Q: Which surface of the target, the tRNA-specific adenosine deaminase from Mahella, does this nanobody cover?

A: It covers a patch made of the N-terminal helix, the edge of a beta sheet, neighbouring loops and part of a later helix. The structures and outcomes here all come from computer modelling of the complex, and none is measured.

Q: Here are the sequences, each numbered straight along its chain, without antibody-specific numbering.

Target: MSDKIDRLYKFMSEAIKEAELAAAEGEVPIGAVVAKGDEIIGRGHNQVEGLHDATAHAEMLAIRQAMAAINDWRLDGCELYTTLEPCAMCTGAMMLCRIEQLIYGAPDLKWGCAGTLYNLPRDRRFDRNIEIIAGIGEQRCEEMLKKFFENRRNDN

Starting nanobody: QVQLVESGGGLVQAGDSLTLSCAASGRTSSIDVMGWFRQHPGKEREFVASILWDRPSAYYADSVKGRFTISRDDVKNMVYLQMNSLKPEDTAVYYCAARGGGVIYISAKYYDYWGQGTQVTVSS

Predicted starting complex, target first:
């Protein structure tokens, strides 16, 4: 079935709100939500600095919350929305927990593994195949990252 | 190299239907996504519809949902855009676009291959 773009923007706007929370906490402004049907069942934003945890990515936190919300590690029928292209760790997590669609805002030229450096969710050697849509809210997602890193450069 | 050739454009009246076709040739095994963009006079190219090649999944701009249908014929390396209930605001040059990598981008800047475009004009 075809998906409508307005649904994608609706849920990406919620991921963007999470990214704004990360920025307010002094974290890189990356946000994510997990949607099942019309419901958000998991939310997260980058907390690497606050938790002293290199794995505390927006995607990982949203996925953990979603699994807890349904009391199951299987996220069949779920979509992951994230403001920045996921890295190798997060794409691996999506495959293991059976996320069916990935929607992201901006590409990540340094760590992106969903189309830039690699495309792990679409690699046919894995017994998973995740549909990927990118560029949803891209300008806003990029602006948040630019502003965050510009401010840190000015503080140095 | 991949080459894309659009056909099927023309002048029609509001409410009419029209089918655009896009033929892909060359190194078509490197294509994972094909789609349609359109360009209104004086505007940037905007996303219309796209389809994943290996597993059919289609996405549509809000302005065309329910009226346009994208489909493919992988034997012929063809993509079609069925346009129903056409409106004057659908008047544009329609471009076929393609990329590798298995990611549907809604932004034109990430597509590697483009056709020359076909004019669709919808009169009231």
């Amino acid at each position: 079935m075809s998906d409508k773009i307005d649904r994608l923007y609706k849920f990406m706007s919620e991921a963007i709100k999470e990214a704004e929370l990360a920025a307010a906490e002094g974290e890189v402004p990356i946000g994510a939500v997990v949607a099942k049907g019309d419901e958000i069942i998991g939310r997260g934003h980058n907390q690497v600095e606050g938790l002293h945890d290199a794995t505390a990515h927006a995607e990982m936190l949203a996925i953990r919350q979603a699994m807890a919300a349904i009391n199951d590690w299987r996220l069949d029928g779920c979509e992951l929305y994230t403001t920045l292209e996921p890295c190798a760790m997060c794409t691996g997590a999506m495959m293991l927990c059976r996320i069916e669609q990935l929607i992201y805002g901006a590409p990540d030229l340094k760590w992106g593994c969903a189309g830039t450096l690699y495309n792990l969710p679409r690699d046919r050697r894995f017994d998973r195949n995740i549909e990927i849509i990118a560029g949803i809210g891209e300008q806003r997602c990029e602006e948040m990252l630019k502003k965050f890193f510009e401010n840190r450069r000015n503080d140095n | 190299q991949v080459q894309l050739v659009e056909s099927g454009g023309g002048l029609v009246q509001a409410g009419d239907s029209l089918t655009l076709s896009c033929a892909a040739s060359g190194r078509t095994s490197s294509i994972d996504v094909m789609g349609w963009f359109r360009q209104h006079p004086g505007k940037e190219r905007e996303f219309v519809a796209s389809i994943l090649w290996d597993r059919p999944s289609a996405y549509y701009a809000d302005s065309v949902k329910g009226r346009f249908t994208i489909s493919r014929d992988d034997v012929k390396n063809m993509v079609y855009l069925q346009m129903n209930s056409l409106k004057p605001e659908d008047t544009a040059v329609y471009y076929c676009a393609a990329r590798g990598g298995g990611v549907i981008y809604i932004s034109a800047k990430y597509y590697d291959y483009w056709g020359q475009g076909t004019q669709v004009t919808v009169s009231s």

What does Y105L, in CDR3, do?

A: It ranks far worse. The binder's Tyr105 lies against the target's Ala134 and hydrogen-bonds to the target's Tyr104. With leucine the model finds no reliable placement for the binder, so a purely hydrophobic side chain may suit this spot poorly.

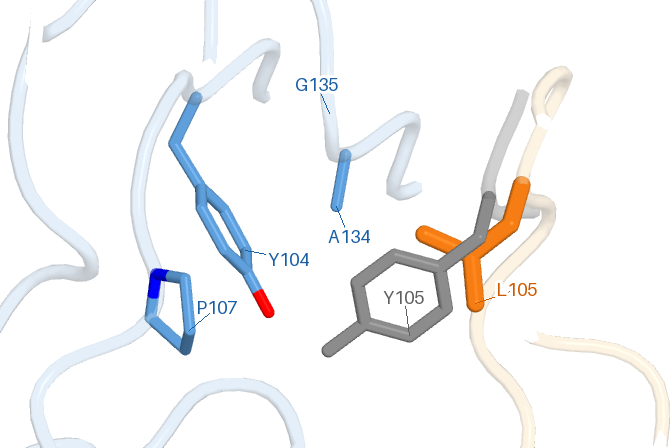
Y105L near the target's Tyr104 and Ala134, with the old side chain gray, the new one orange and target residues blue. Here and below, any dashes link polar atoms that lie close in one sampled model; the text goes by what most predictions agree on, which may be fewer bonds.

Q: What about G102E, in the same loop?

A: It is predicted to be neutral. Glycine only grazes the target, while glutamate forms salt bridges with the target's Arg122 and Arg124. However, the binder's Asp54 loses its bridge to Arg122 and its Ile106 loses a backbone hydrogen bond, which may cancel the gain. The starting sequence remains the working design.

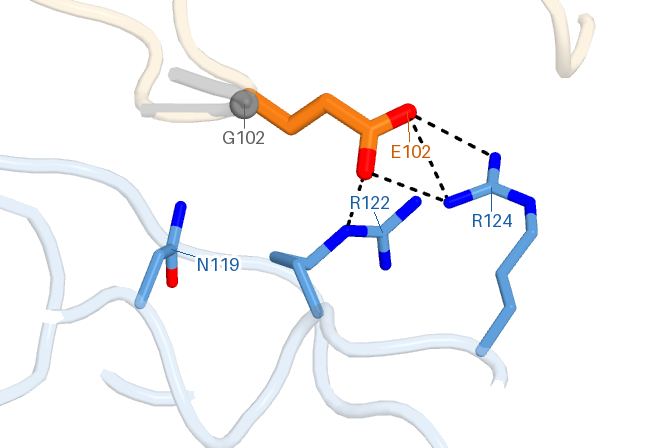
G102E with the target's Asn119, Arg122 and Arg124.

Q: And I106D, further along CDR3?

A: That design ranks lower. Isoleucine nestles against the target's Tyr9, Gly135 and Ile136, and its backbone bonds to Ala134. Aspartate trades these for a hydrogen bond to Tyr9, probably a poor exchange in a largely nonpolar site.

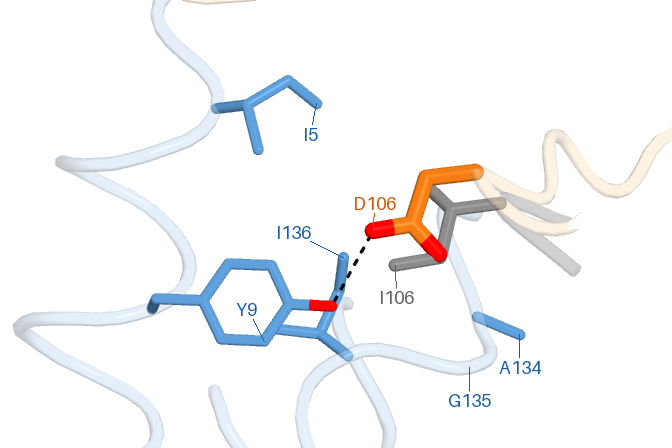
I106D among the target's Tyr9, Gly135 and Ile136.

Q: How does S107A fare next door?

A: It ranks about the same and is not kept. Serine only brushes the target's Glu138, and alanine makes no lasting contact. The backbone bond from the binder's Ile106 also drops out, yet the hydroxyl appears to matter little here.

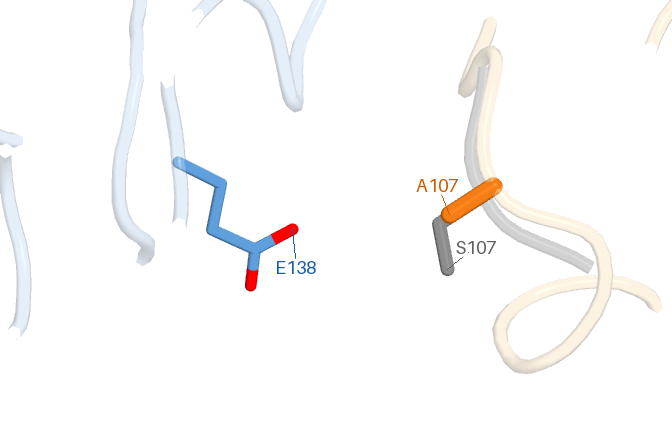
S107A beside the target's Glu138.

Q: What happens with Y59S, in CDR2?

A: The change is predicted to be deleterious. Tyrosine rests on the target's Asp3 and Ile133 and hydrogen-bonds to Gln101 and Glu131. Serine gives no dependable model of the complex, plausibly because it is too short to fill the space between helix and sheet.

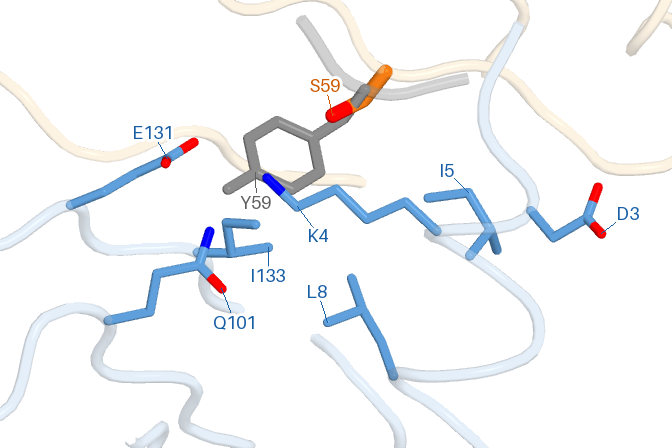
Y59S with the target's Asp3, Gln101, Glu131 and Ile133.

Q: And V103P, back in CDR3?

A: It ranks far lower. Valine sits against the target's Ile132, just before the binder's Ile104 pairs its backbone with that strand. The proline complex cannot be modelled with confidence, and its rigid ring may distort this pairing.

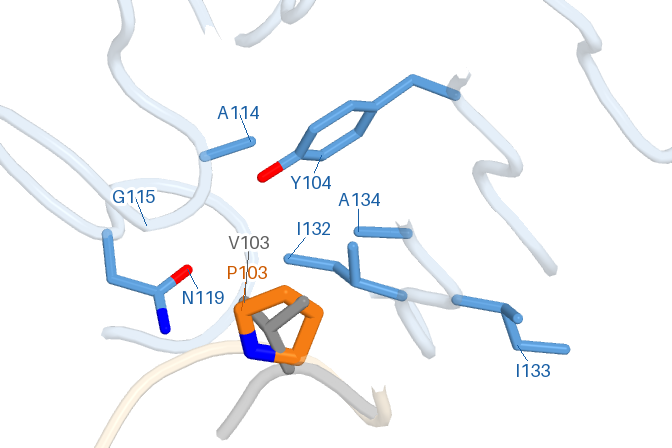
V103P near the target's Ile132, Ile133 and Ala134.

Q: What about A58L/I104V/Y105H, spanning CDR2 and CDR3?

A: Together they are predicted to be neutral, so the working design stands. Leu58 skims the target's N-terminus, where alanine had no stable contact. Val104 keeps the backbone bonds to the target's Ile132 and Ala134 but loses contact with Ile133. His105 stays against Ala134, without the bond to the target's Tyr104. The set is tolerated, though individual effects could offset each other.

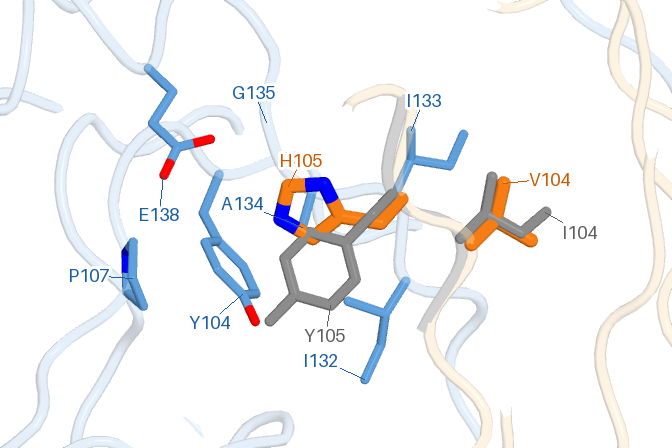
I104V and Y105H along the target's Ile132, Ile133 and Ala134.

Q: How does R55Q, in CDR2, compare?

A: It ranks level and is set aside. Arginine hydrogen-bonds to the target's Asn129 but sits near the similarly positive Arg122. Glutamine gives up Asn129 and bonds to Arg122 instead, so relief from repulsion may balance the lost contacts.

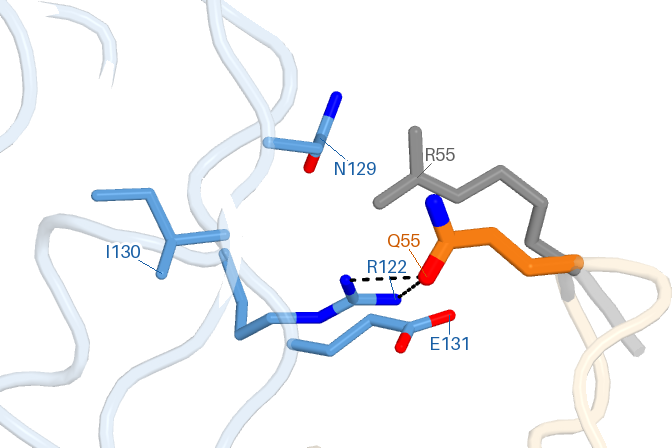
R55Q with the target's Arg122 and Asn129.

Q: And Y110H, late in CDR3?

A: It is predicted to be beneficial and becomes the working design. Like tyrosine, histidine touches the target's Pro107 and Glu138 and hydrogen-bonds to the latter. Nearby packing shifts a little, but the contacts do not explain the gain. A smaller ring that can carry some positive charge may suit this acidic corner.

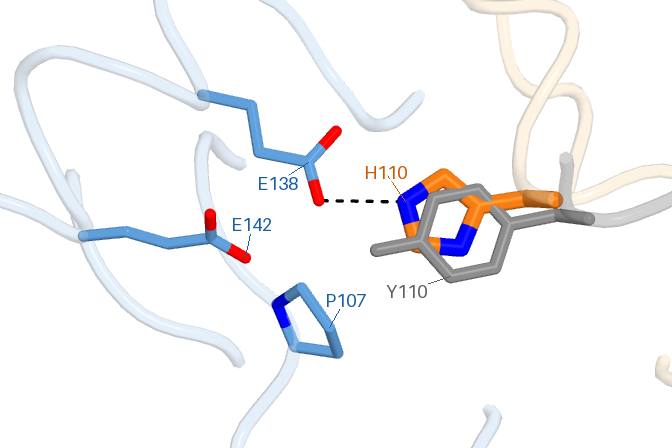
Y110H with the target's Pro107, Glu138 and Glu142.

Q: What does R55K/Y59F/G102E do on that background?

A: It ranks higher, and all three changes are carried forward. Phe59 loses tyrosine's hydrogen bond to the target's Glu131 but settles against Lys4, Ile5, Leu8 and Ile133, a mostly nonpolar setting that suits a plain ring. Glu102 forms a salt bridge to the target's Arg122, while the binder's Asp54 loses its own. Lys55 makes only glancing contact, where arginine had reached the target's Asn129 and Glu131. No single change can take the credit, and G102E alone was neutral earlier.

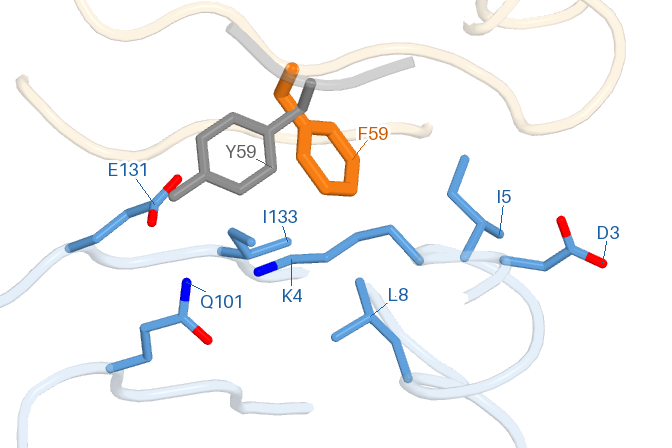
Y59F among the target's Lys4, Ile5, Leu8 and Ile133.

Q: What about L52S/D54G/E102W, across CDR2 and CDR3?

A: This design ranks far worse. Ser52 gains a hydrogen bond to the target's Arg122, which leucine scarcely reached. But Gly54 replaces a salt bridge to Arg124 with a backbone hydrogen bond, and Trp102 hardly meets Arg122, where glutamate had a salt bridge. Removing both acids opposite these arginines is a likely cause, though the effects cannot be separated.

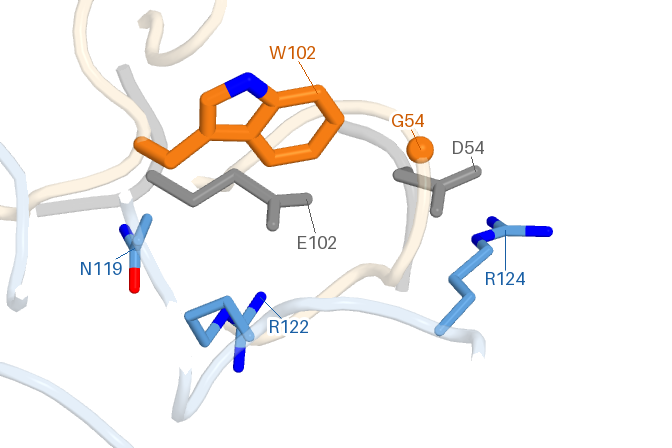
E102W and D54G near the target's Arg122 and Arg124.

Q: And F59L/Y105W/I106Y, in the same two loops?

A: The combination is predicted to be deleterious. Leu59 keeps the target's Lys4 and Ile133 but loses Ile5 and Leu8. Trp105 adds contact with the target's Tyr104 and Pro107, and Tyr106 adds Ile5 and a backbone bond to Ala134. The extra contact in CDR3 does not carry the design. Thinner packing at 59 or crowding by the larger rings could be responsible.

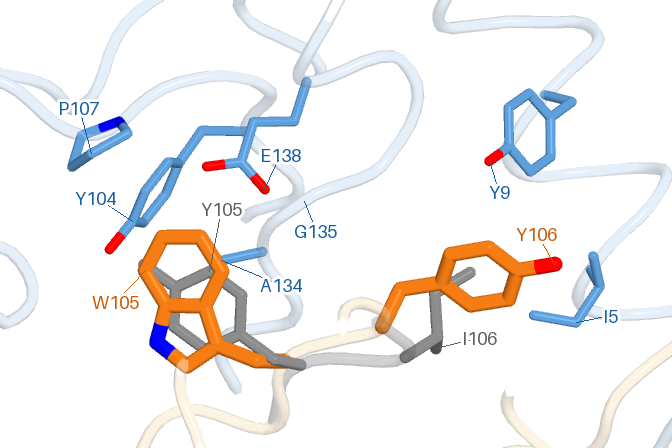
Y105W and I106Y with the target's Ile5, Tyr9, Tyr104 and Pro107.

Q: How does E102D fare, in CDR3?

A: It ranks lower. Both acids lie against the target's Arg122 and form a salt bridge with it, so the contacts offer no explanation. Glutamate's extra carbon may allow a more comfortable geometry.

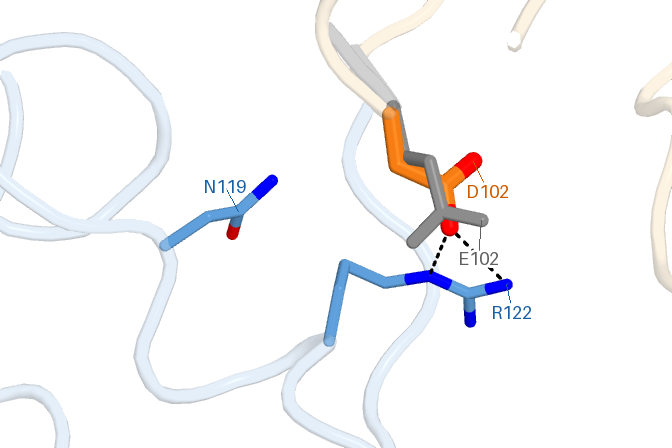
E102D with the target's Asn119 and Arg122.

Q: What happens with D54N/F59Y/H110Y?

A: It is predicted to be strongly deleterious. Asn54 loses aspartate's salt bridge to the target's Arg124. Tyr59 regains hydrogen bonds to Gln101 and Glu131 but leaves Ile5 and Leu8, and Tyr110 meets the target's Glu138 much as histidine does. The design removes a charge pair and undoes two changes from improved designs, so the cost may be shared.

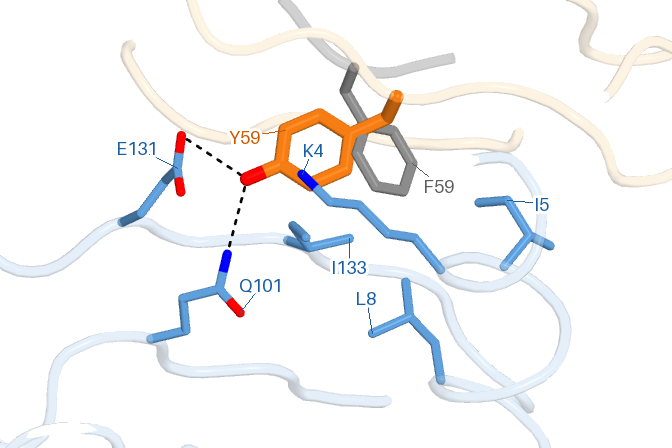
F59Y with the target's Ile5, Leu8, Gln101 and Glu131.

Q: And Y105Q, in CDR3?

A: It ranks better and joins the working design. Glutamine stays against the target's Ala134 and lets go of Gly135. Meanwhile the binder's Ile104 gains contact with the target's Glu131 and Ile133, and its Ile106 recovers the backbone bond to Ala134. A flexible polar side chain may let the loop seat more closely on the strand. Since leucine fared badly in the starting design, being smaller than tyrosine is probably not enough.

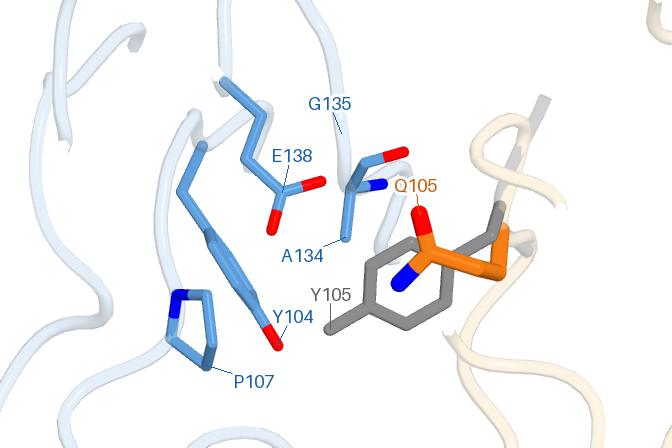
Y105Q with the target's Tyr104, Ala134 and Gly135.

Q: What does K55R do, in CDR2?

A: It is predicted to be beneficial and is kept. Lysine has no persistent contact here, whereas arginine lies along the target's Arg124 and hydrogen-bonds to Asn129 and the backbone of Arg122. These bonds seem to outweigh the nearby positive charges. That suggests the earlier triple change gained from its other members, although the background now differs.

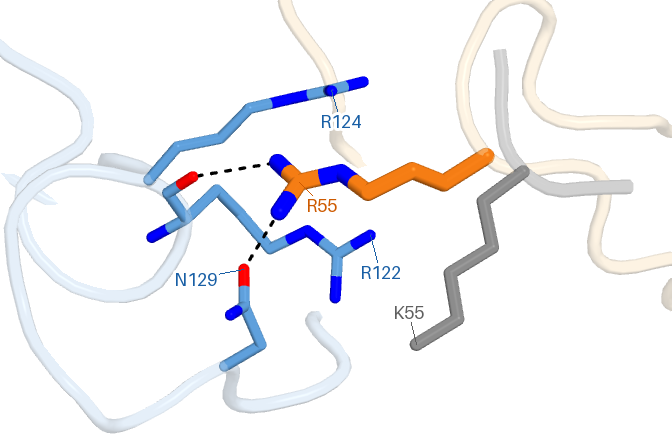
K55R with the target's Arg122, Arg124 and Asn129.

Q: Which design is best overall?

A: This latest one, which carries Y59F/G102E/Y105Q/Y110H and has its original Arg55 back. It ranks far higher than the start, and its interface is predicted with confidence.

Final nanobody: QVQLVESGGGLVQAGDSLTLSCAASGRTSSIDVMGWFRQHPGKEREFVASILWDRPSAFYADSVKGRFTISRDDVKNMVYLQMNSLKPEDTAVYYCAARGGEVIQISAKHYDYWGQGTQVTVSS

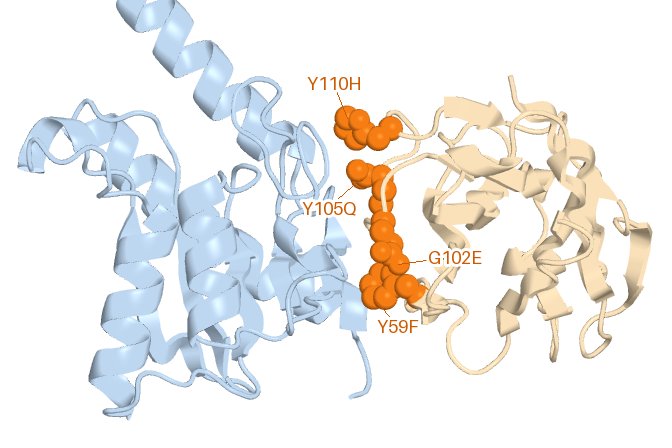
The final complex, with the target pale blue, the binder pale orange and side chains that differ from the start as orange spheres.

Q: So what does this target want from a binder?

A: The predictions favor a CDR3 that pairs its backbone with the target's Ile132 and Ala134 through binder residues 104 and 106. Around that pairing they favor valine at 103, polar glutamine at 105 and hydrophobic isoleucine at 106. The best design also sets Phe59 against the target's Ile5 and Ile133, with the framework's Phe47 helping to cover Ile5.

At the target's Arg122 and Arg124, the predictions favor Glu102 and the hydrogen-bonding reach of Arg55. At its acidic Glu138 and Glu142, the best design offers Lys109 and His110.

They argue against proline at 103, leucine at 105, aspartate at 102 or 106, and serine at 59. Both designs lacking Asp54 rank far lower, but each has other changes, so keeping it is a precaution. An added salt bridge or a larger ring does not by itself ensure a better predicted binder.